# Designing a minibinder against a RelE/ParE family toxin

The target is a RelE/ParE family toxin from Sphaerotilus, the toxin half of a bacterial toxin-antitoxin pair; the chain shown may be one domain of it. Everything here, structures and outcomes alike, is computed, and no assay has tested whether any design binds.

Target sequence: MHSIEFTREAAKALDKMPRNMRDLVMGKIEAVAGNPYAAHQNVTRLQGRPEFRLRVQDWRVIYRLLDDRVVMLVIKIGGRGQVYE

The binder sits against two kinds of surface. One is helical, with greasy A11, L14 and M26 set among charged R8, D15, R19, R22, D23 and E30. The other is a strand edge running through S3, I4, E5 and F6, with L73 nearby.

The binder is an 83-residue minibinder.

Starting binder sequence: IITLADLLRGWMKRDIKRLKKAAKKSGKMSAKQKRELNELVRELEEGDKRFKKSGKKGRKEKSSFYMKLYLKYKRVAKSIEAQ

Backbone model:
């Protein structure tokens, strides 16, 4: 299992969500971290980039896998259309 | 950089404070619920002491500890909010 880390921006986005949505998004993040290289229907690798996109309802989670530290780094969380940086 | 453990810890500390304030205003927290919240506060303090200098080696144990505690917190919070 990869350890999970967040940028301040990503943590702030989670902090602003209603608790039920926050916990749903966190559950999906934890599922990816538990088996990060498995096929996940809601995960797409961004073309030409090291990042992945996890889809949770209308939310998008941008993350990287840092294999040298066994870390899933959650970079950004936003609504549809807002998370391509 | 914020770890999962730190995020859950921060959420619990803030949310317990809010729950206690709201319950005091409404007067609708049972003795059992008060004991459960106080126990959560004690467990948070124990985790802070236990993992203060754990660093990289204790990361998975730290995450497991605060994850279990967060699940307990969610159950207690739901019971209070349902009143």
């Amino acid at each position: 299992m990869h350890s999970i880390e967040f940028t301040r921006e990503a943590a702030k986005a989670l902090d602003k969500m209603p608790r039920n949505m926050r916990d749903l998004v966190m559950g999906k993040i934890e599922a990816v971290a538990g088996n990060p290289y498995a096929a996940h229907q809601n995960v797409t690798r961004l073309q030409g980039r090291p990042e992945f996109r996890l889809r949770v309802q209308d939310w998008r989670v941008i993350y990287r896998l840092l294999d040298d530290r066994v870390v899933m780094l959650v970079i950004k969380i936003g609504g549809r259309g807002q998370v391509y940086e | 950089i914020i770890t999962l453990a730190d995020l859950l810890r921060g959420w619990m500390k803030r949310d317990i404070k809010r729950l206690k304030k709201a319950a005091k205003k409404s007067g609708k927290m049972s003795a059992k619920q008060k004991r459960e919240l106080n126990e959560l506060v004690r467990e948070l303090e124990e985790g802070d002491k236990r993992f203060k200098k754990s660093g990289k080696k204790g990361r998975k144990e730290k995450s497991s500890f605060y994850m279990k505690l967060y699940l307990k917190y969610k159950r207690v919070a739901k019971s209070i909010e349902a009143q």

In the starting model, the binder's first loop and helix 1 cover the strand edge and the greasy patch, while its helix 3 lies along the charged residues. Each mutant below carries several substitutions at once and is compared with the best design so far.

## 1. Binder positions 4, 7 and 74

What happens with L4->A, L7->M and K74->Y? In helix 1, L4 touches the target's I4, F6 and M26 and pairs backbone to backbone with I4, while L7 covers F6 and A11. In helix 3, K74 only grazes R19 and D23.

Prediction: the mutant is tolerated, with no real change, and the starting design stays the best so far. A4 keeps the backbone pairing but loses F6 and M26. M7 reaches further, to L14 and M26, and Y74 rests against D23. The longer methionine may make up for the smaller alanine.

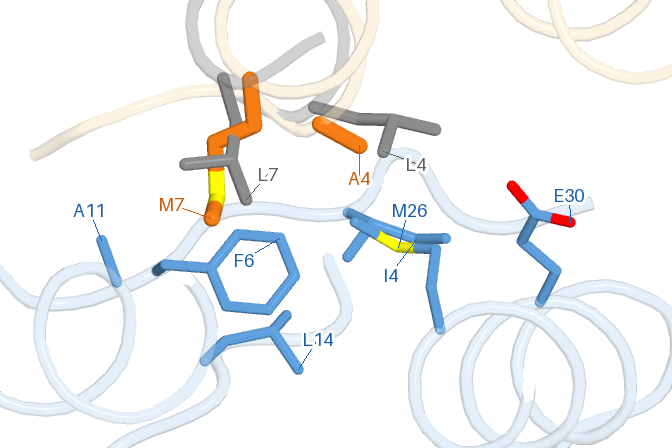
The substitutions L4->A and L7->M in close-up, with old side chains gray, new ones orange, and the target's I4, F6, A11, L14, M26 and E30 blue. Throughout, dashed lines are the polar contacts of just the one model drawn; the discussion ignores those that don't recur across predictions.

## 2. Binder positions 7, 60 and 77

Can L7->I, K60->E and A77->V improve the starting design? L7 sits on the target's F6 and A11. In helix 3, K60 has no lasting contact and A77 only brushes R19.

Prediction: the modelled interface neither improves nor deteriorates noticeably, so nothing is carried forward. I7 still covers F6 and A11, E60 still touches nothing, and V77 still brushes R19. Isoleucine and leucine are similar in size and greasiness, which probably explains the even result at position 7.

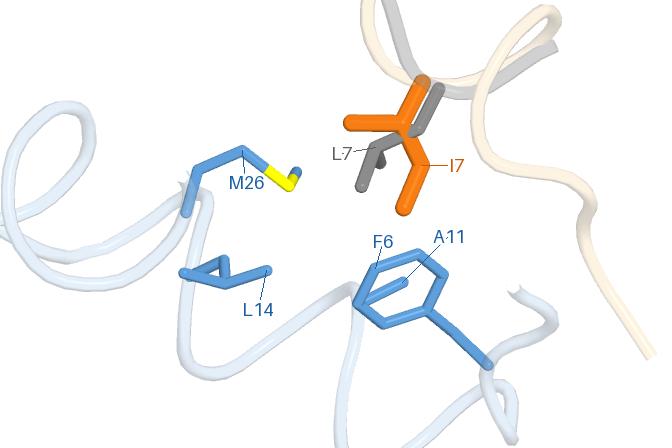
The substitution L7->I beside the target's F6, A11, L14 and M26.

## 3. Binder positions 2, 60 and 74

What if the loop residue changes, in I2->E, alongside K60->E and K74->Y? I2 pairs backbone to backbone with the target's F6 and its side chain lies on R8. K60 is free of the target, and K74 grazes R19 and D23.

Prediction: this mutant is computed to be strongly damaging, and the starting design is kept. The model settles on no reliable binding arrangement, so there are no new contacts to interpret. K60->E and K74->Y each appear in an earlier mutant that holds level, so suspicion falls on I2->E, perhaps because a charged side chain suits this greasy spot poorly.

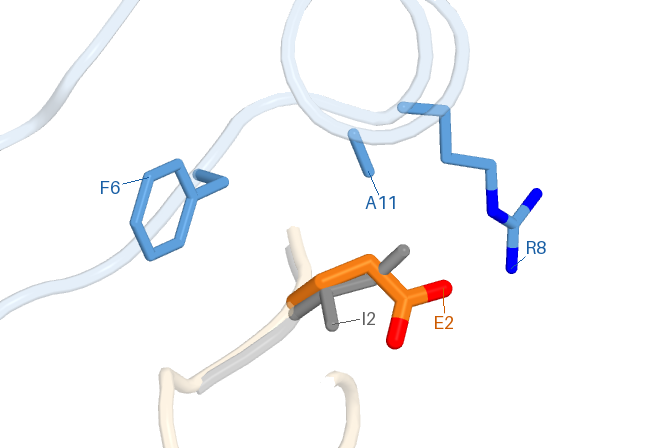
The substitution I2->E beside the target's F6, R8 and A11.

## 4. Binder positions 11, 14 and 73

Would tyrosine serve in helix 1, through W11->Y and R14->Y, with Y73->D in helix 3? W11 covers the target's L14, R22 and M26 and hydrogen-bonds to D15. R14 forms a salt bridge with D15, though it also lies near the like-charged R22. Y73 skims R19.

Prediction: affinity is lower than for the starting design, which remains the best so far. Y11 keeps the bond to D15 but gives up L14, while Y14 and D73 make no lasting contact. The binder's D15 also swaps its salt bridge from R22 to R19. Tyrosine carries no charge, so the loss of R14's salt bridge is a likely contributor.

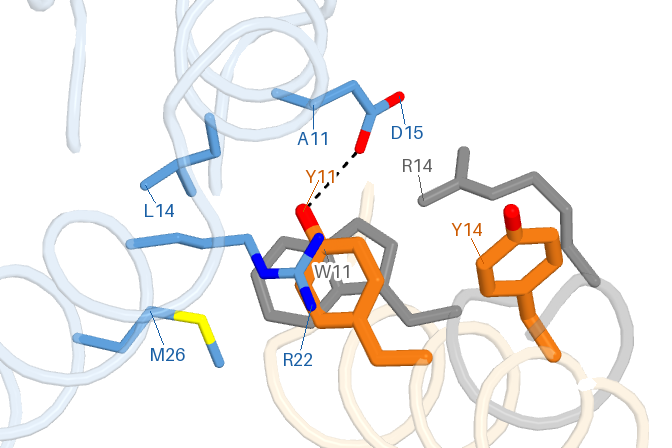
The substitutions W11->Y and R14->Y beside the target's A11, L14, D15, R22 and M26.

## 5. Binder positions 14, 70 and 81

Do R14->K, Y70->L and E81->D preserve the interface? R14 bridges to the target's D15. In helix 3, Y70 hydrogen-bonds to R22 and D23 and lies against D23, and E81 forms a salt bridge with R19.

Prediction: the mutant scores below the starting design and is set aside. D81 keeps the bridge to R19, but K14 and L70 hold no lasting contact, and the binder's D15 again turns from R22 to R19. Leucine's side chain cannot hydrogen-bond, which probably accounts for part of the loss.

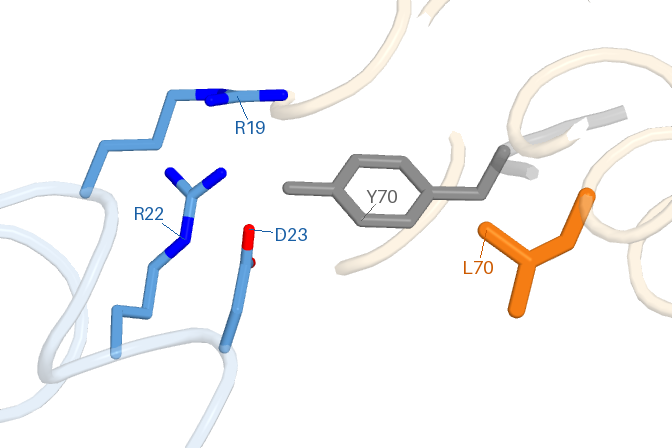
The substitution Y70->L beside the target's R19, R22 and D23.

## 6. Binder positions 2, 10 and 81

How does the starting design respond to I2->V, G10->R and E81->D? I2 holds F6 by its backbone and touches R8, G10 in helix 1 has no lasting contact, and E81 bridges to R19.

Prediction: the modelled interface improves, and all three substitutions are carried forward in a new best design so far. V2 keeps its old contacts and adds A11. R10 forms a salt bridge with the target's D15, which R14 gives up, and D81 still bridges to R19. The added positive charge beside D15 may help, but the three changes cannot be separated.

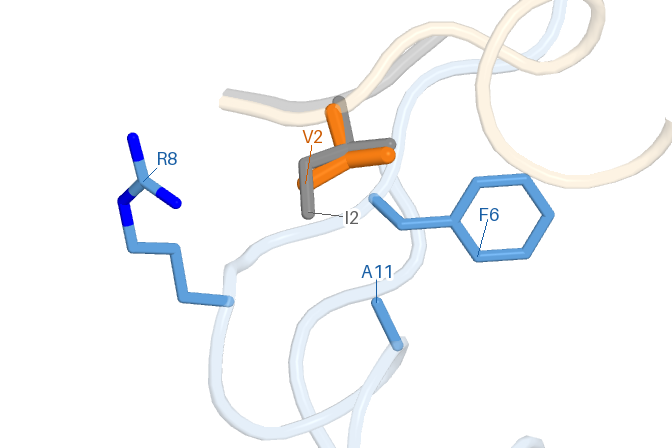
The substitution I2->V beside the target's F6, R8 and A11.

## 7. Binder positions 1, 2 and 74

Is there room for bulk in the loop, with I1->M and V2->W, while K74->A trims helix 3? I1 lies on the target's E5, V2 holds F6 and touches R8 and A11, and K74 rests against D23.

Prediction: the combination is unfavorable, and the best design so far is unchanged. M1 moves to T7 and L73. W2 keeps F6 and A11 but leaves R8, and A74 only skims R19. Tryptophan is far larger than valine and may fit this spot poorly.

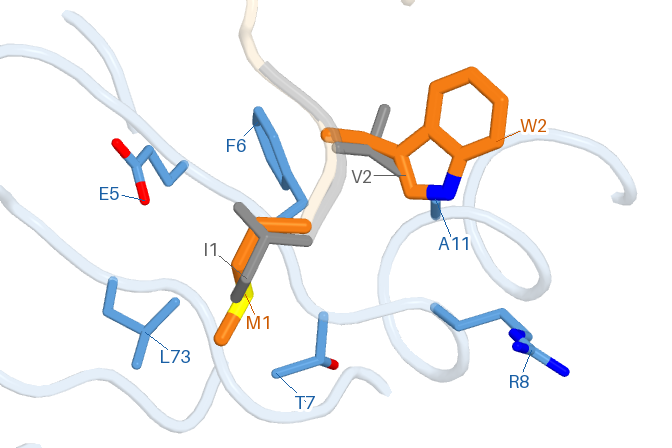
The substitutions V2->W and I1->M beside the target's E5, F6, T7, R8, A11 and L73.

## 8. Binder positions 10, 15 and 77

How much do the charges in helix 1 matter, given R10->A and D15->N with A77->V? R10 bridges to the target's D15. The binder's own D15 bridges to R22 and lies on R19, while A77 brushes R19.

Prediction: affinity is lower, and the three substitutions are dropped. A10 and V77 have no lasting contact, and N15 only skims R19. R14 takes over the bridge to the target's D15, but Y70 and K74 lose their contact with D23. Asparagine is neutral and cannot replace the salt bridge to R22, a plausible part of the cost.

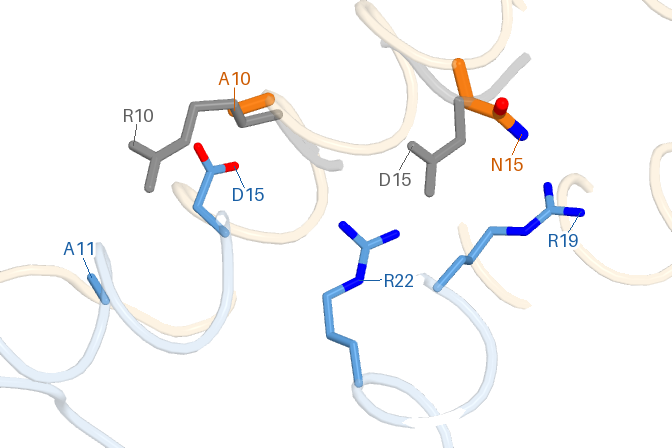
The substitutions D15->N and R10->A beside the target's A11, D15, R19 and R22.

## 9. Binder positions 3, 70 and 81

Do T3->L, Y70->H and D81->E help? T3 in the loop skims the target's I4 and F6, Y70 hydrogen-bonds to D23 and lies against it, and D81 bridges to R19.

Prediction: the modelled interface deteriorates, leaving the best design so far in place. L3 gains E5 and E81 keeps its bridge, but H70 holds nothing steadily. M67 loses E30 and K74 loses D23. Histidine can also hydrogen-bond, so the contacts show what is lost at position 70 without explaining why.

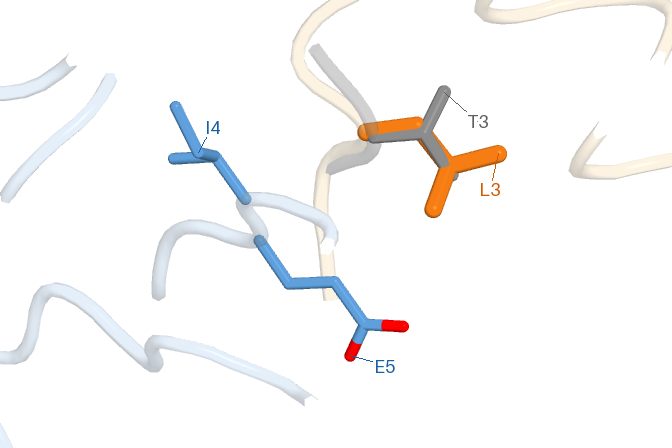
The substitution T3->L beside the target's I4 and E5.

## 10. Binder positions 2, 4 and 10

What do V2->H, L4->I and R10->K do? V2 holds F6 and touches R8 and A11. L4 pairs with I4 through its backbone and covers I4, F6 and M26. R10 bridges to the target's D15.

Prediction: the mutant is tolerated, level with the best design so far, which does not change. H2 keeps F6 and A11. I4 of the binder loses the backbone pairing and F6 but reaches M26 and E30. K10 keeps the salt bridge, as its matching positive charge would suggest, and R14 joins it at D15.

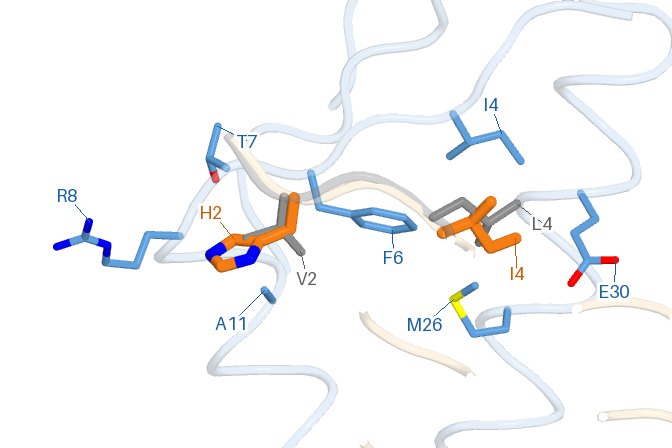
The substitutions V2->H and L4->I beside the target's I4, F6, T7, R8, A11, M26 and E30.

## 11. Binder positions 10, 14 and 74

Can uncharged side chains stand in, with R10->Y, R14->Q and K74->L? R10 bridges to the target's D15, R14 sits near the like-charged R22, and K74 rests against D23.

Prediction: the mutant scores below the best design so far and goes no further. Y10 only skims D15, Q14 makes no lasting contact, and L74 still touches D23. Tyrosine's lack of charge probably costs the bridge to D15.

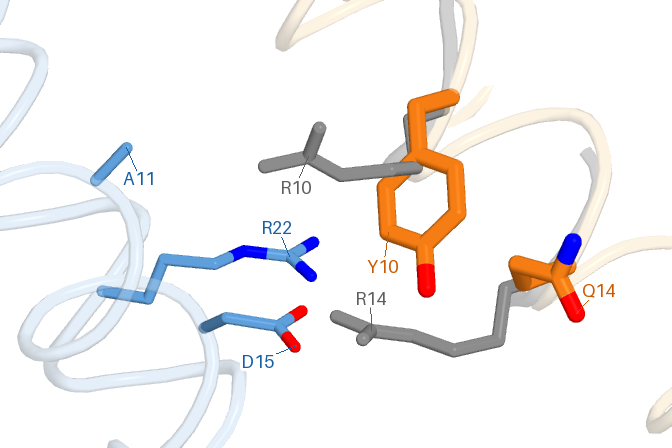
The substitutions R10->Y and R14->Q beside the target's A11, D15 and R22.

## 12. Binder positions 14, 59 and 77

What follows from R14->F, R59->K and A77->Q? R14 has only its uneasy closeness to R22, R59 in helix 3 skims the target's E5, and A77 skims R19.

Prediction: the change is damaging, and the best design so far stands. F14 and K59 have no lasting contact. Q77 gains R19, yet M67 loses E30, and Y70 and K74 lose D23. Those scattered losses fit the result but do not show which substitution causes it.

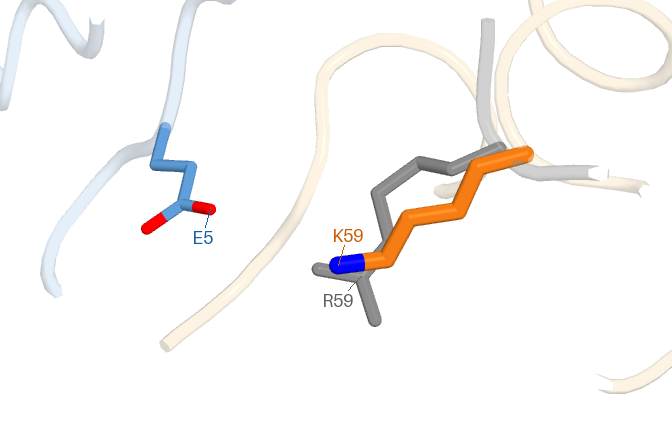
The substitution R59->K beside the target's E5.

## 13. Binder positions 4, 67 and 77

How do L4->M, M67->L and A77->R fare together? L4 pairs with I4 and covers I4, F6 and M26, M67 lies on E30, and A77 skims R19.

Prediction: affinity is higher, and all three substitutions enter the new best design so far. M4 keeps the backbone pairing and touches I4, M26 and E30, while L67 now only grazes E30. R77 bridges to D23 and touches R19, though it also sits near the like charges of R19 and R22. The new salt bridge may help, but no single substitution can be credited.

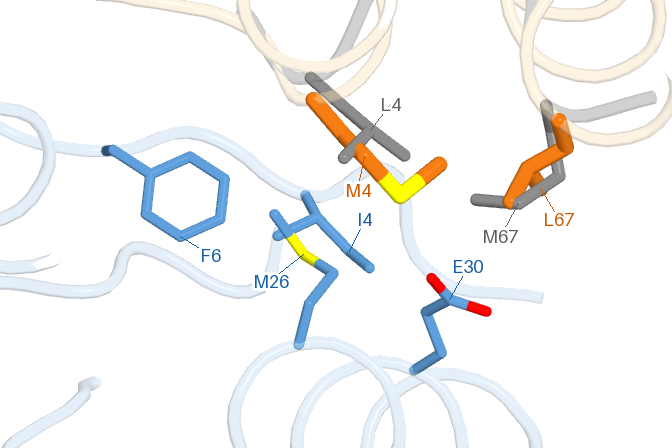
The substitutions L4->M and M67->L beside the target's I4, F6, M26 and E30.

## 14. Binder positions 2, 15 and 73

Can greasier residues work at V2->F and D15->L, with Y73->E added? V2 holds F6 and touches A11, the binder's D15 bridges to R22, and Y73 skims R19.

Prediction: the mutant is computed to be unfavorable, and the best design so far is retained. F2 regains R8, E73 bridges to R19, and Y70 gains hydrogen bonds to R19. However, L15 only skims R19, and D81 loses its bridge there. Leucine has no charge to offer R22, which likely contributes.

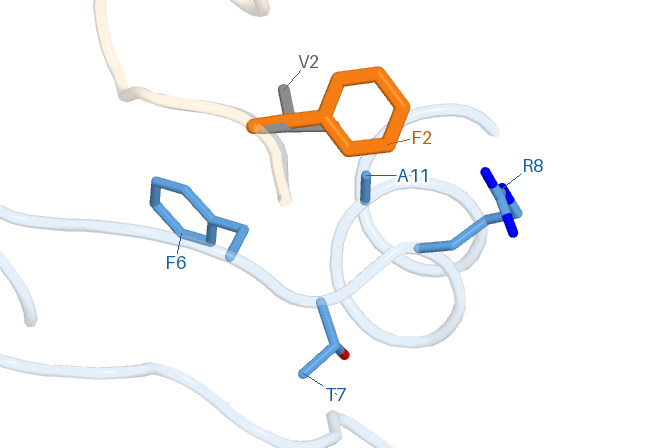
The substitution V2->F beside the target's F6, T7, R8 and A11.

## 15. Binder positions 70, 77 and 81

What if helix 3 takes Y70->K, R77->L and D81->E? Y70 hydrogen-bonds to R22 and D23, R77 bridges to D23 and touches R19, and D81 bridges to R19.

Prediction: the modelled interface is worse, and none of the three is kept. K70 finds a salt bridge with E30 and E81 keeps its own, but L77 only skims R19. Both substitutions facing D23 give up their bonds to it, which may outweigh the gain at E30.

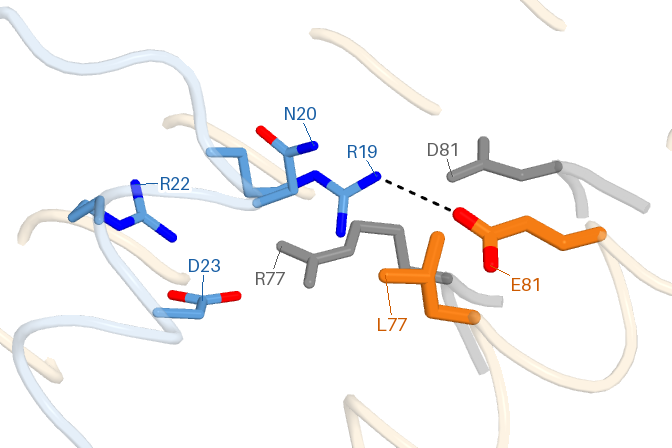
The substitutions R77->L and D81->E beside the target's R19, N20, R22 and D23.

## 16. Binder positions 15, 70 and 77

Does a longer acid work in D15->E, alongside Y70->I and R77->Q? The binder's D15 bridges to R22, Y70 hydrogen-bonds to R22 and D23, and R77 bridges to D23.

Prediction: affinity falls far below that of the best design so far, which is kept. E15 bridges to R19 instead of R22, I70 touches nothing steadily, and Q77 hydrogen-bonds to R19. D81 loses its bridge to R19. Isoleucine's side chain cannot hydrogen-bond, a probable part of a large combined loss.

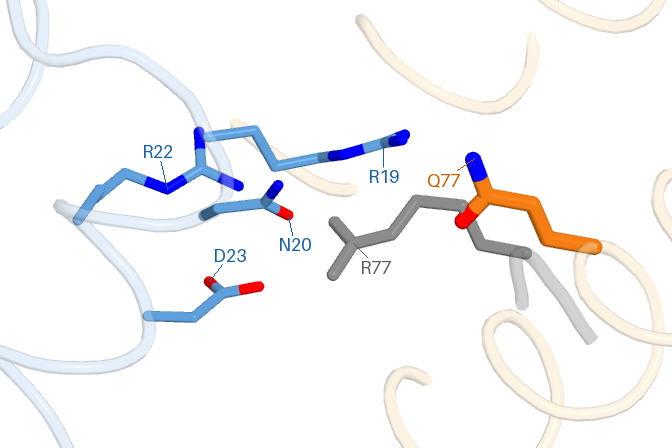
The substitution R77->Q beside the target's R19, N20, R22 and D23.

## 17. Binder positions 5, 71 and 77

What do A5->E, L71->F and R77->A do? A5 in helix 1 and L71 in helix 3 have no lasting contact. R77 bridges to D23 and touches R19, but crowds the like charges of R19 and R22.

Prediction: the mutant is advantageous and becomes the best design so far, with all three substitutions kept. E5 of the binder still touches nothing, F71 grazes E30, and A77 skims R19. L8 gains M26, and the side chain of R59 gains E5 and a hydrogen bond to the backbone of I4. M4 loses E30 and Y70 loses its bond to R22. Removing R77 may relieve charge crowding, but the contacts do not settle which change matters.

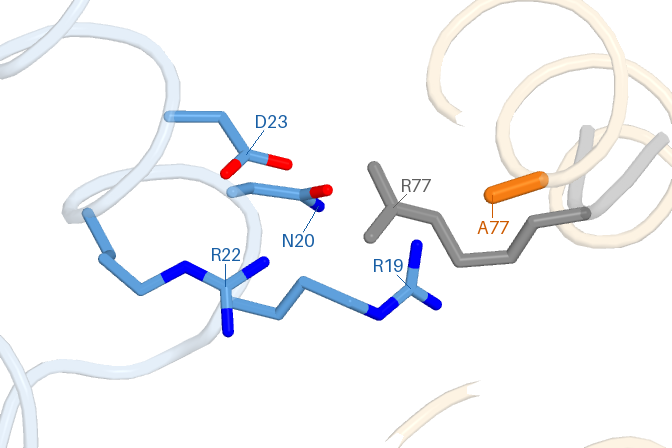
The substitution R77->A beside the target's R19, N20, R22 and D23.

## The overall best design

The mutant from trial 17 is the overall best, and its predicted affinity is far higher than the starting design's. It carries V2, M4, E5, R10, L67, F71 and D81; position 77 is back to its original alanine.

Final binder sequence: IVTMEDLLRRWMKRDIKRLKKAAKKSGKMSAKQKRELNELVRELEEGDKRFKKSGKKGRKEKSSFYLKLYFKYKRVAKSIDAQ

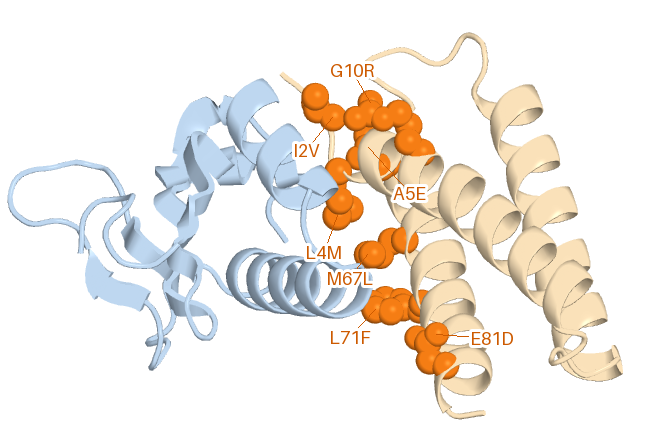
The whole final complex, with the target pale blue, the binder pale orange, and side chains that differ from the start shown as orange spheres.

## What this target wants from a binder

The predictions favor a greasy first loop and helix 1 against the target's I4, F6, A11 and M26. At position 2, valine appears in the best design and histidine is tolerated, while glutamate is the one to avoid. Positions 4 and 7 accept several greasy side chains. W11 is worth keeping, though its only replacement, tyrosine, is tested in company.

The charged side wants matched partners. An acid at binder position 81 holds R19, and aspartate at 15 holds R22; asparagine, leucine and glutamate at 15 all occur in losing mutants. R59 suits E5. A positive charge at position 10 can reach the target's D15, but that contact is absent from the final interface, so its value is less certain.

Y70 serves D23 best as tyrosine: leucine, histidine, lysine and isoleucine all accompany losses. R14 is similar, since every replacement coincides with a loss, although its remaining contact in the best design looks unfavorable and does not explain why. At position 77, alanine is a sound choice; arginine also appears in an improved mutant, but leucine and glutamine do not. Because substitutions always arrive together, these are leanings to test one at a time, not settled rules.